Biochemist: The target is a nuclear transport factor 2 family protein from a Chloroflexota bacterium, and the design is a 65-residue minibinder.

Target sequence: MPLSLEDQLDIMELMARYNHAIDSSQPEDWADTFTEDGVFEGSAMTVRGREEMLAFVRNRDQSNPIRHWNNNILIDGDGDDATAKVYLVTFDVTGPPEVRVTGMYHDTLKRVDGQWKFTHRKVQADAS

Starting binder: GPPTDDELIEQILEADEEFKRTGSPEAKQELKRLVKQYFDDFGSANEDSPNYKRANKIYSRVFPF

Co-folded model of the target and the binder:
């Protein structure tokens, strides 16, 4: 079955929950956006499963507040499985907002017990 | 042989100081290489260690998540 409009909206809300959770340093809320054995594949760090995700957020640098923004979101899928390609920009907002990072997410997602969650989120940072 | 946990964190701290000083793409790339090596070799075994926490803070300050 192709993804419904509701599925696509729920996946977009999942991406927003990810950003709100990580920007406010909420370990449980961030880990909840992934499946229990989900994977965050960063540019220099891979975080596997809920316990590592909680540790990642608990120990993240909080010296400079940041904001994640996503747009240009392409979602494809069928049934309980989906993929996404997402533009990413983060801003350092300690003072006047400045671009911190640009890149893309490459996501796989699964609907589990009526809820969409990331199974794998890979960051592909732009050069430098 | 490959560096120990303590040896690698010392190299990471030195590379981070160089990156903070210069802001250069080359210094950032070296920092990335060392941080990646740290998490590849020690990441899942040492979540509560001071070295893991230091490396995690450096990653999350400099690289995307």
């Amino acid at each position: 079955m192709p993804l419904s409009l509701e599925d696509q909206l729920d996946i977009m809300e999942l991406m927003a929950r990810y950003n709100h959770a990580i920007d406010s340093s909420q370990p449980e809320d961030w880990a909840d956006t992934f499946t229990e054995d989900g994977v965050f594949e960063g540019s220099a760090m891979t975080v596997r499963g809920r316990e590592e995700m909680l540790a990642f957020v608990r120990n993240r640098d909080q010296s400079n507040p940041i904001r994640h923004w996503n747009n240009n979101i392409l979602i494809d899928g069928d049934g309980d499985d989906a993929t996404a390609k997402v533009y990413l920009v983060t801003f350092d907002v300690t003072g006047p907002p400045e671009v911190r990072v640009t890149g893309m997410y490459h996501d796989t997602l699964k609907r589990v017990d009526g809820q969409w969650k990331f199974t794998h989120r890979k960051v592909q940072a732009d050069a430098s | 042989g490959p560096p120990t946990d303590d040896e690698l964190i010392e190299q990471i701290l030195e590379a981070d100081e160089e990156f903070k000083r210069t802001g250069s793409p080359e210094a950032k790339q070296e920092l990335k290489r060392l941080v990646k090596q740290y998490f590849d070799d020690f990441g899942s075994a040492n979540e509560d260690s001071p070295n893991y926490k230091r490396a995690n803070k450096i990653y999350s300050r400099v690289f995307p998540f």

What does the site look like?

Structural biologist: It includes a largely hydrophobic pocket lined by target Tyr18, Ile22, Phe40, Phe56, Ile66, His68 and Tyr105, along with target loops at Gly42 to Met45 and Arg60 to Asp61. The binder meets it mainly through its second and third helices and its C-terminal tail. Every structure and outcome here is computed, with effects drawn from comparing predicted interfaces, and nothing is measured.

Biochemist: How would you summarise the predicted effect of the binder swap Lys36→Val?

Structural biologist: Greatly reduced binding is predicted. Lys36, in the binder's second helix, rests against target Ala44, and with valine the complex has no reliable pose. A short, branched side chain may lack the reach or suit the helix poorly.

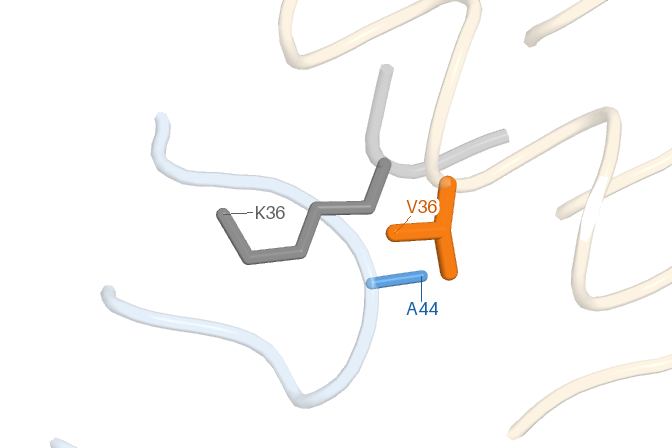
Lys36→Val beside target Ala44, with the old side chain gray, the new one orange and the target's residues blue. The close-ups each come from a single predicted structure, whose polar contacts are dashed; only those that persist from model to model count as bonds in the text.

Biochemist: Is binding expected to be impaired by Lys36→Phe?

Structural biologist: Yes, severely, in the prediction. Again the binder cannot be placed with confidence. Since both a small and a large hydrophobic residue fare badly, lysine's flexibility or charge may be what suits the spot beside target Ala44.

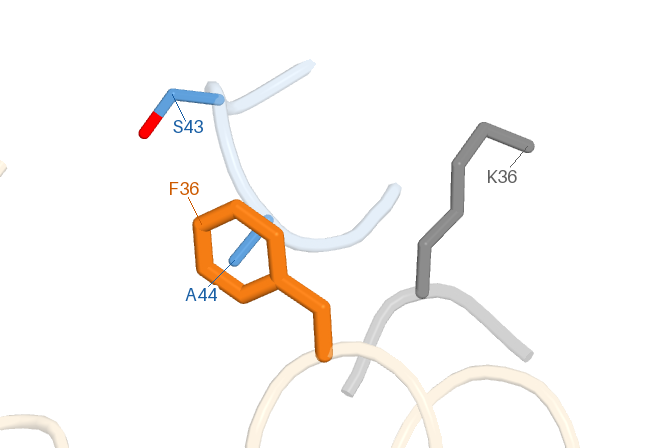
Lys36→Phe with target Ser43 and Ala44.

Biochemist: With Lys28→Met, does the modelled binder hold on any differently?

Structural biologist: Yes, its predicted hold is much weaker. Lys28, in the second helix, only grazes target Ser128, and methionine finds no lasting partner. Binder Lys32 leaves target Ser43 to hydrogen-bond with Ser128, while binder Phe63 meets Ser43 and binder Arg61 gains a salt bridge to target Asp61. These shifts don't explain so large a loss.

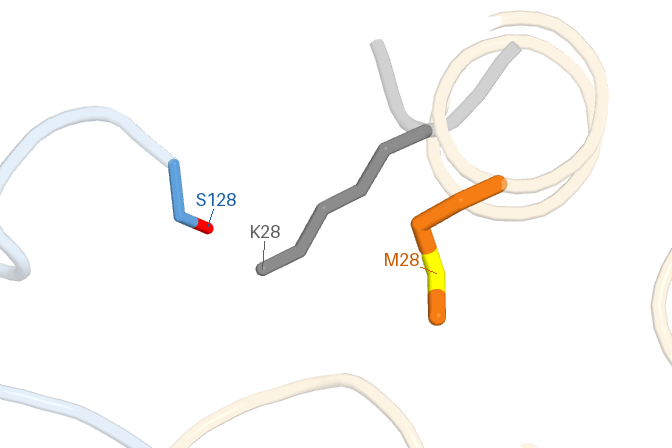
Lys28→Met with target Ser128.

Biochemist: Will Lys36→Trp + Pro64→Asp let the binder engage more strongly in the model?

Structural biologist: No, it is predicted to engage far less strongly, with no dependable pose. Pro64, in the binder's tail, normally lies against target Val101, Val123 and Ala125, a nonpolar patch that a carboxylate would probably dislike. But the mutant also replaces Lys36, so I can't divide the blame.

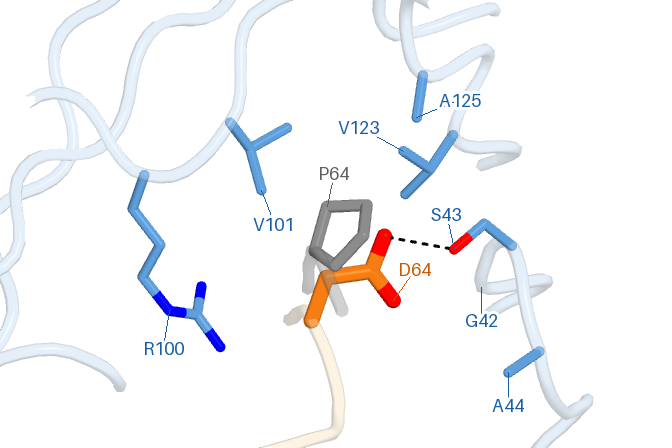
Pro64→Asp with target Val101, Val123 and Ala125.

Biochemist: Is Arg61→Phe predicted to be better, worse or the same as the current lead?

Structural biologist: Much worse. Binder Arg61, at the end of the third helix, lies against target Asp61 and makes a backbone hydrogen bond to target Arg100. The mutant's placement is uncertain, but a positive side chain plausibly suits that acidic neighbour better than an aromatic ring does.

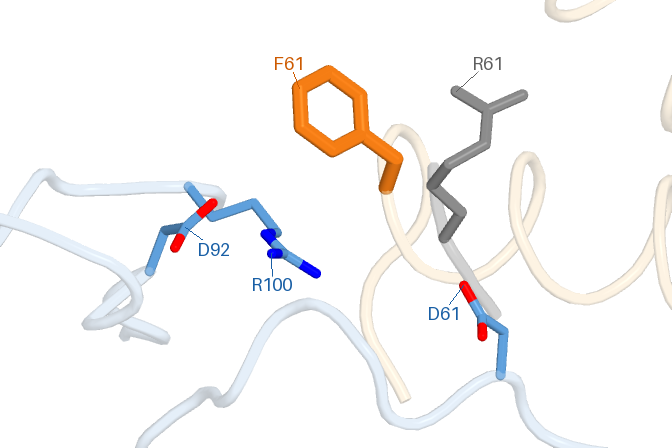
Arg61→Phe with target Asp61, Asp92 and Arg100.

Biochemist: What is the predicted consequence of Tyr59→Ile + Ser60→Glu?

Structural biologist: Sharply reduced binding is expected. In the third helix, binder Tyr59 hydrogen-bonds to the backbone of target Ser43 and covers target Ala44, Met45 and Phe56. Binder Ser60 touches target Arg60 and hydrogen-bonds with target Asp61 and Arg100. No trustworthy pose emerges with both replaced, and this pair alone can't tell us which matters more.

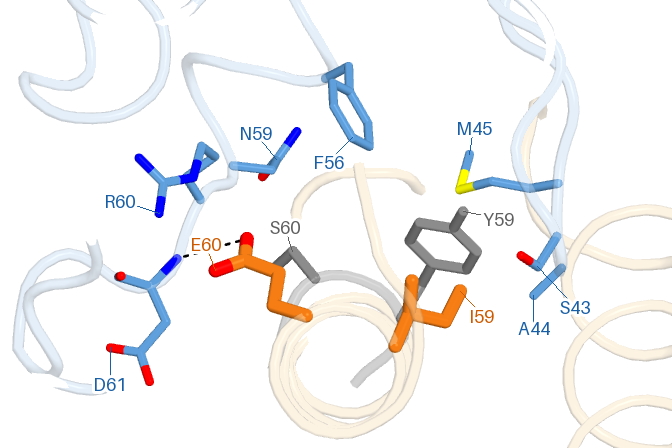
Tyr59→Ile + Ser60→Glu with target Ser43, Met45, Phe56, Arg60 and Asp61.

Biochemist: Does Pro64→Phe impair predicted binding?

Structural biologist: Yes, heavily. Proline's seat on target Val101, Val123 and Ala125 gives way to an unresolved pose. Being hydrophobic seems insufficient here: the ring may be too bulky, or the tail may need proline's stiffness.

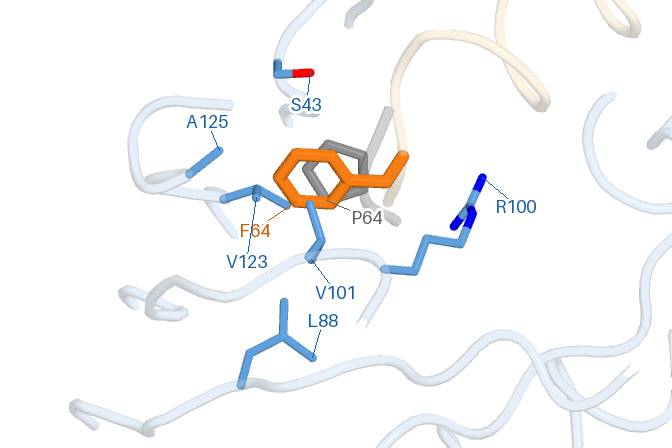
Pro64→Phe with target Leu88, Val101, Val123 and Ala125.

Biochemist: If we swap in Phe39→Met, does the predicted hold change?

Structural biologist: Yes, it loosens greatly. Both side chains reach target Met45 from the second helix. Binder Lys32 loses target Ser43, though binder Phe63 picks up Ser43 and Ala44, and binder Arg61 forms a salt bridge with target Asp61. The contacts offer no clear cause; perhaps phenylalanine's shape supports Met45 better.

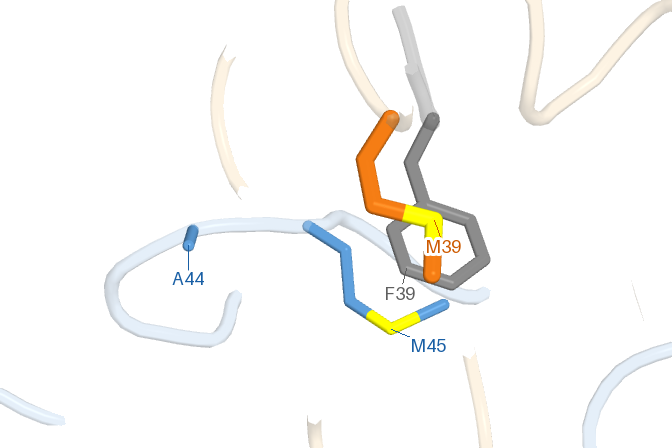
Phe39→Met with target Ala44 and Met45.

Biochemist: Should we expect Lys32→His + Ser60→Glu to engage the target more strongly?

Structural biologist: No, about as strongly, by prediction. In the second helix, binder His32 hydrogen-bonds to the backbone of target Ser43, which lysine simply leaned on. Binder Glu60 gains a salt bridge to target Arg60 but loses the backbone bond to target Arg100. Binder Glu47 and Asn56 also let go of target Ala55 and Phe56, respectively. Gains and losses may cancel, and the starting design remains the current lead.

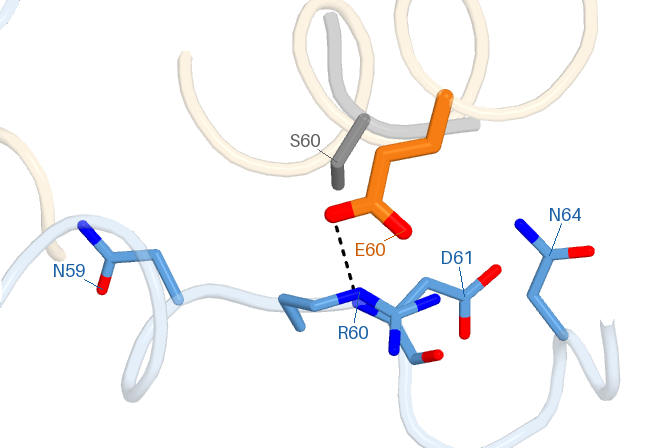
Ser60→Glu with target Asn59, Arg60 and Asp61.

Biochemist: Is Ile12→Val + Glu47→Pro better, worse or the same for predicted binding?

Structural biologist: Better, and this mutant becomes the current lead. Glu47, in a binder loop, sits near target Glu51, a like charge. Proline removes that pairing while still touching target Ala55, and may stiffen the loop. Position 12, in the first helix, has no steady target contact with either side chain, and binder Asn56 loses its hydrogen bond to target Asn59. Relief of repulsion is a reasonable guess, but neither swap is tested alone.

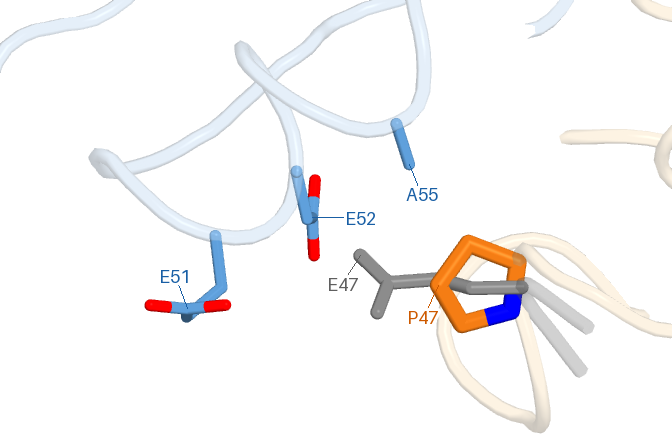
Glu47→Pro with target Glu51, Glu52 and Ala55.

Biochemist: On that background, how would you sum up Tyr59→Ile?

Structural biologist: Predicted binding is greatly reduced. Isoleucine still reaches target Met45 and Phe56, but loses Ala44 and the hydrogen bond to Ser43. Binder Val35, Ser60 and Arg61 lose packing too, despite new contacts elsewhere. Tyrosine's long ring and hydroxyl probably secure that target loop.

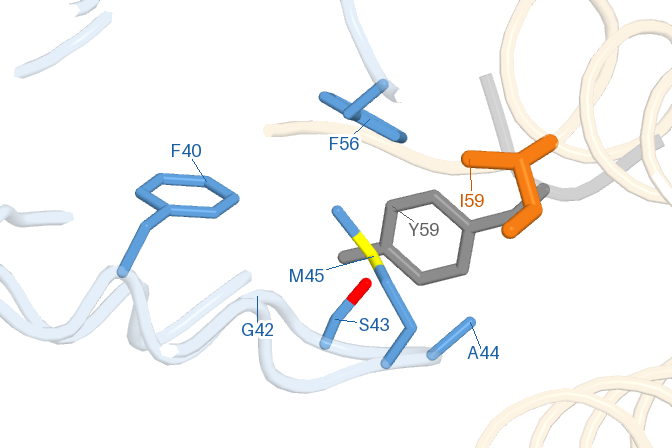
Tyr59→Ile with target Ser43, Ala44, Met45 and Phe56.

Biochemist: Is modelled binding impaired by Lys57→Tyr?

Structural biologist: No, it's predicted to be preserved. In the current lead, Lys57 of the third helix only brushes target Asn59, Arg60 and Asp61. Tyrosine settles against Asp61, and binder Pro47 and Asp48 gain polar contacts, but binder Asn56 and Ser60 lose some of their contacts. It looks like an even trade, and the swap isn't kept.

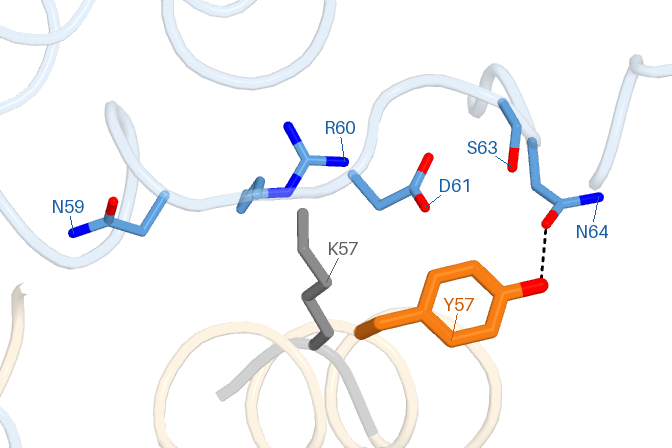
Lys57→Tyr with target Asn59, Arg60 and Asp61.

Biochemist: Does Lys32→His + Asp48→Pro alter the binder's computed hold?

Structural biologist: Yes, it is predicted to hold less well. Binder His32 hydrogen-bonds to target Ser43 and adds contact with Ala44, while binder loop position 48 has no steady partner before or after. Although other contacts appear, binder Ser60 and Arg61 lose contacts with target Arg60 and Asp61. That may be the cost, but I can't assign it to either swap.

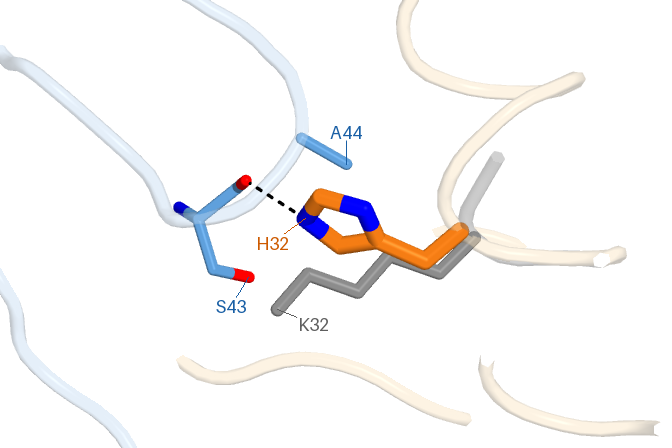
Lys32→His with target Ser43 and Ala44.

Biochemist: Will Pro64→Val give stronger engagement in the prediction?

Structural biologist: No, weaker engagement is predicted. Valine keeps target Val101 and Val123 but misses Ser43 and Ala125, which proline touches in the current lead. Binder Phe65 also loses target Phe40, suggesting that proline's constrained backbone helps aim the terminal ring into the pocket.

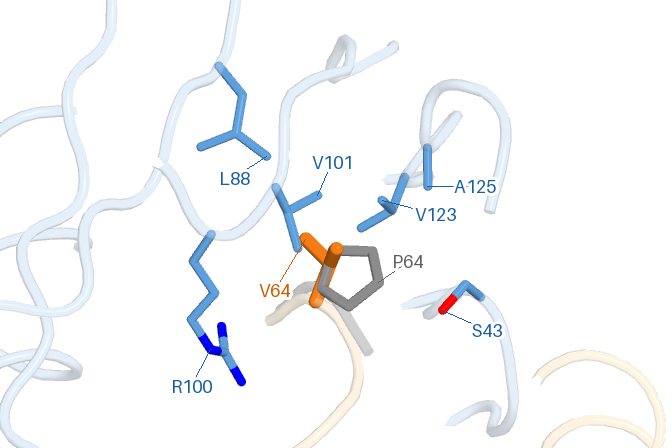
Pro64→Val with target Ser43, Val101, Val123 and Ala125.

Biochemist: How does Phe39→Trp + Tyr52→Phe compare with the current lead: better, worse or the same?

Structural biologist: Far worse, as modelled. Binder Trp39 extends beyond target Met45 to Val47 and Glu52, and hydrogen-bonds to the backbone of target Thr46. In the third helix, binder Phe52 meets target Ala55, whereas tyrosine skimmed Met45. Yet binder Asn56, Arg61 and Phe65 lose packing against target Asn59, Asp61 and Phe40, respectively. Together the swaps may gain local contacts at the expense of the overall fit.

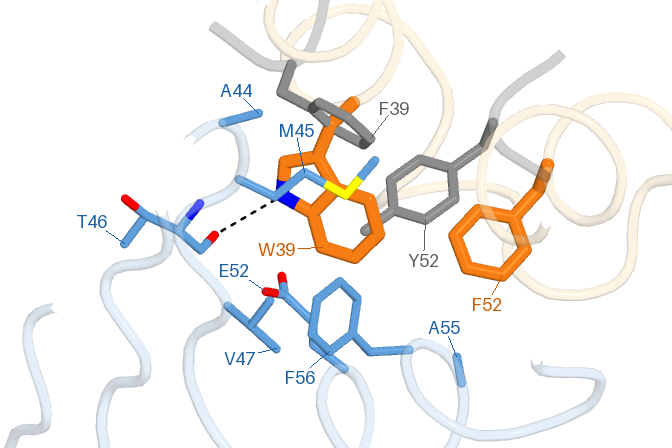
Phe39→Trp + Tyr52→Phe with target Met45, Thr46, Val47, Glu52 and Ala55.

Biochemist: In brief, what does Lys57→Arg do to predicted binding?

Structural biologist: It leaves it essentially unaltered, so the current lead stands. Arginine keeps the positive charge and rests on target Asp61, which lysine only brushed. As with tyrosine, closer contact there brings no evident benefit.

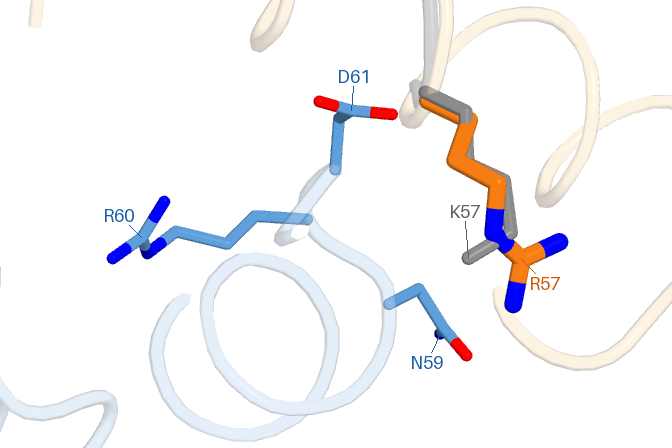
Lys57→Arg with target Asn59, Arg60 and Asp61.

Biochemist: Is binding predicted to suffer with Asn56→Ile?

Structural biologist: Not at all; it's predicted to improve, and the swap is kept. Binder Asn56, in the third helix, lies against target Phe56 and Asn59 and hydrogen-bonds to the backbone of Phe56. Isoleucine gives up that bond but keeps both neighbours, while binder Pro64 slips off target Ala125. A nonpolar side chain probably suits the aromatic surface well enough to outweigh those losses.

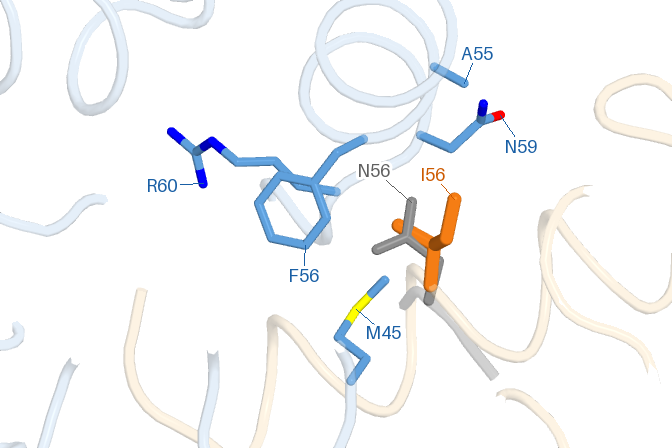
Asn56→Ile with target Met45, Phe56 and Asn59.

Biochemist: Which design comes out best overall?

Structural biologist: The one carrying Ile12→Val + Glu47→Pro + Asn56→Ile. It is predicted to bind far better than the starting design, and its interface is modelled with confidence.

Final binder: GPPTDDELIEQVLEADEEFKRTGSPEAKQELKRLVKQYFDDFGSANPDSPNYKRAIKIYSRVFPF

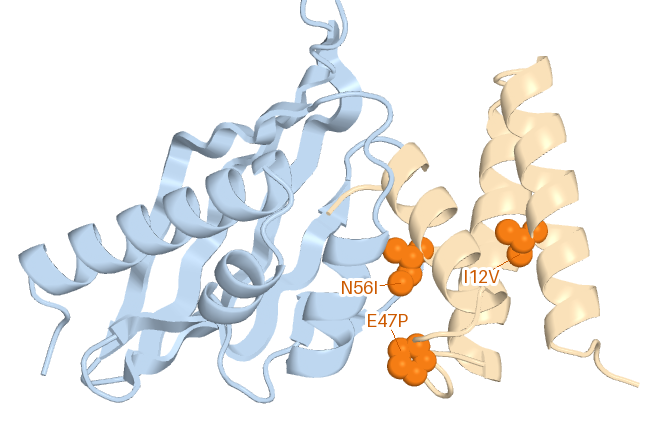
The whole final complex, with the target pale blue, the binder pale orange and the side chains that differ from the start as orange spheres.

Biochemist: So what does this target want from a binder?

Structural biologist: The predictions favor hydrophobic packing around target Phe56, from isoleucine at binder position 56 and tyrosine at 59, which also hydrogen-bonds to the target's Ser43 loop. In the tail they favor proline at 64 against the target's valines. Beside it, binder Phe65 fills the pocket and makes backbone hydrogen bonds to target Tyr18 and Tyr105, though no swap tests it.

They also favor keeping binder Lys28, Lys36, Phe39 and Arg61, while position 57 tolerates lysine, arginine or tyrosine. An uncharged proline at 47 looks useful near the target's acidic helix, but is seen only together with valine at 12. The predictions argue against hydrophobic replacements at binder positions 28, 36 and 61, shortening Tyr59 or giving up Pro64. Extra contacts alone are a poor guide, especially when the third helix or tail loses its own.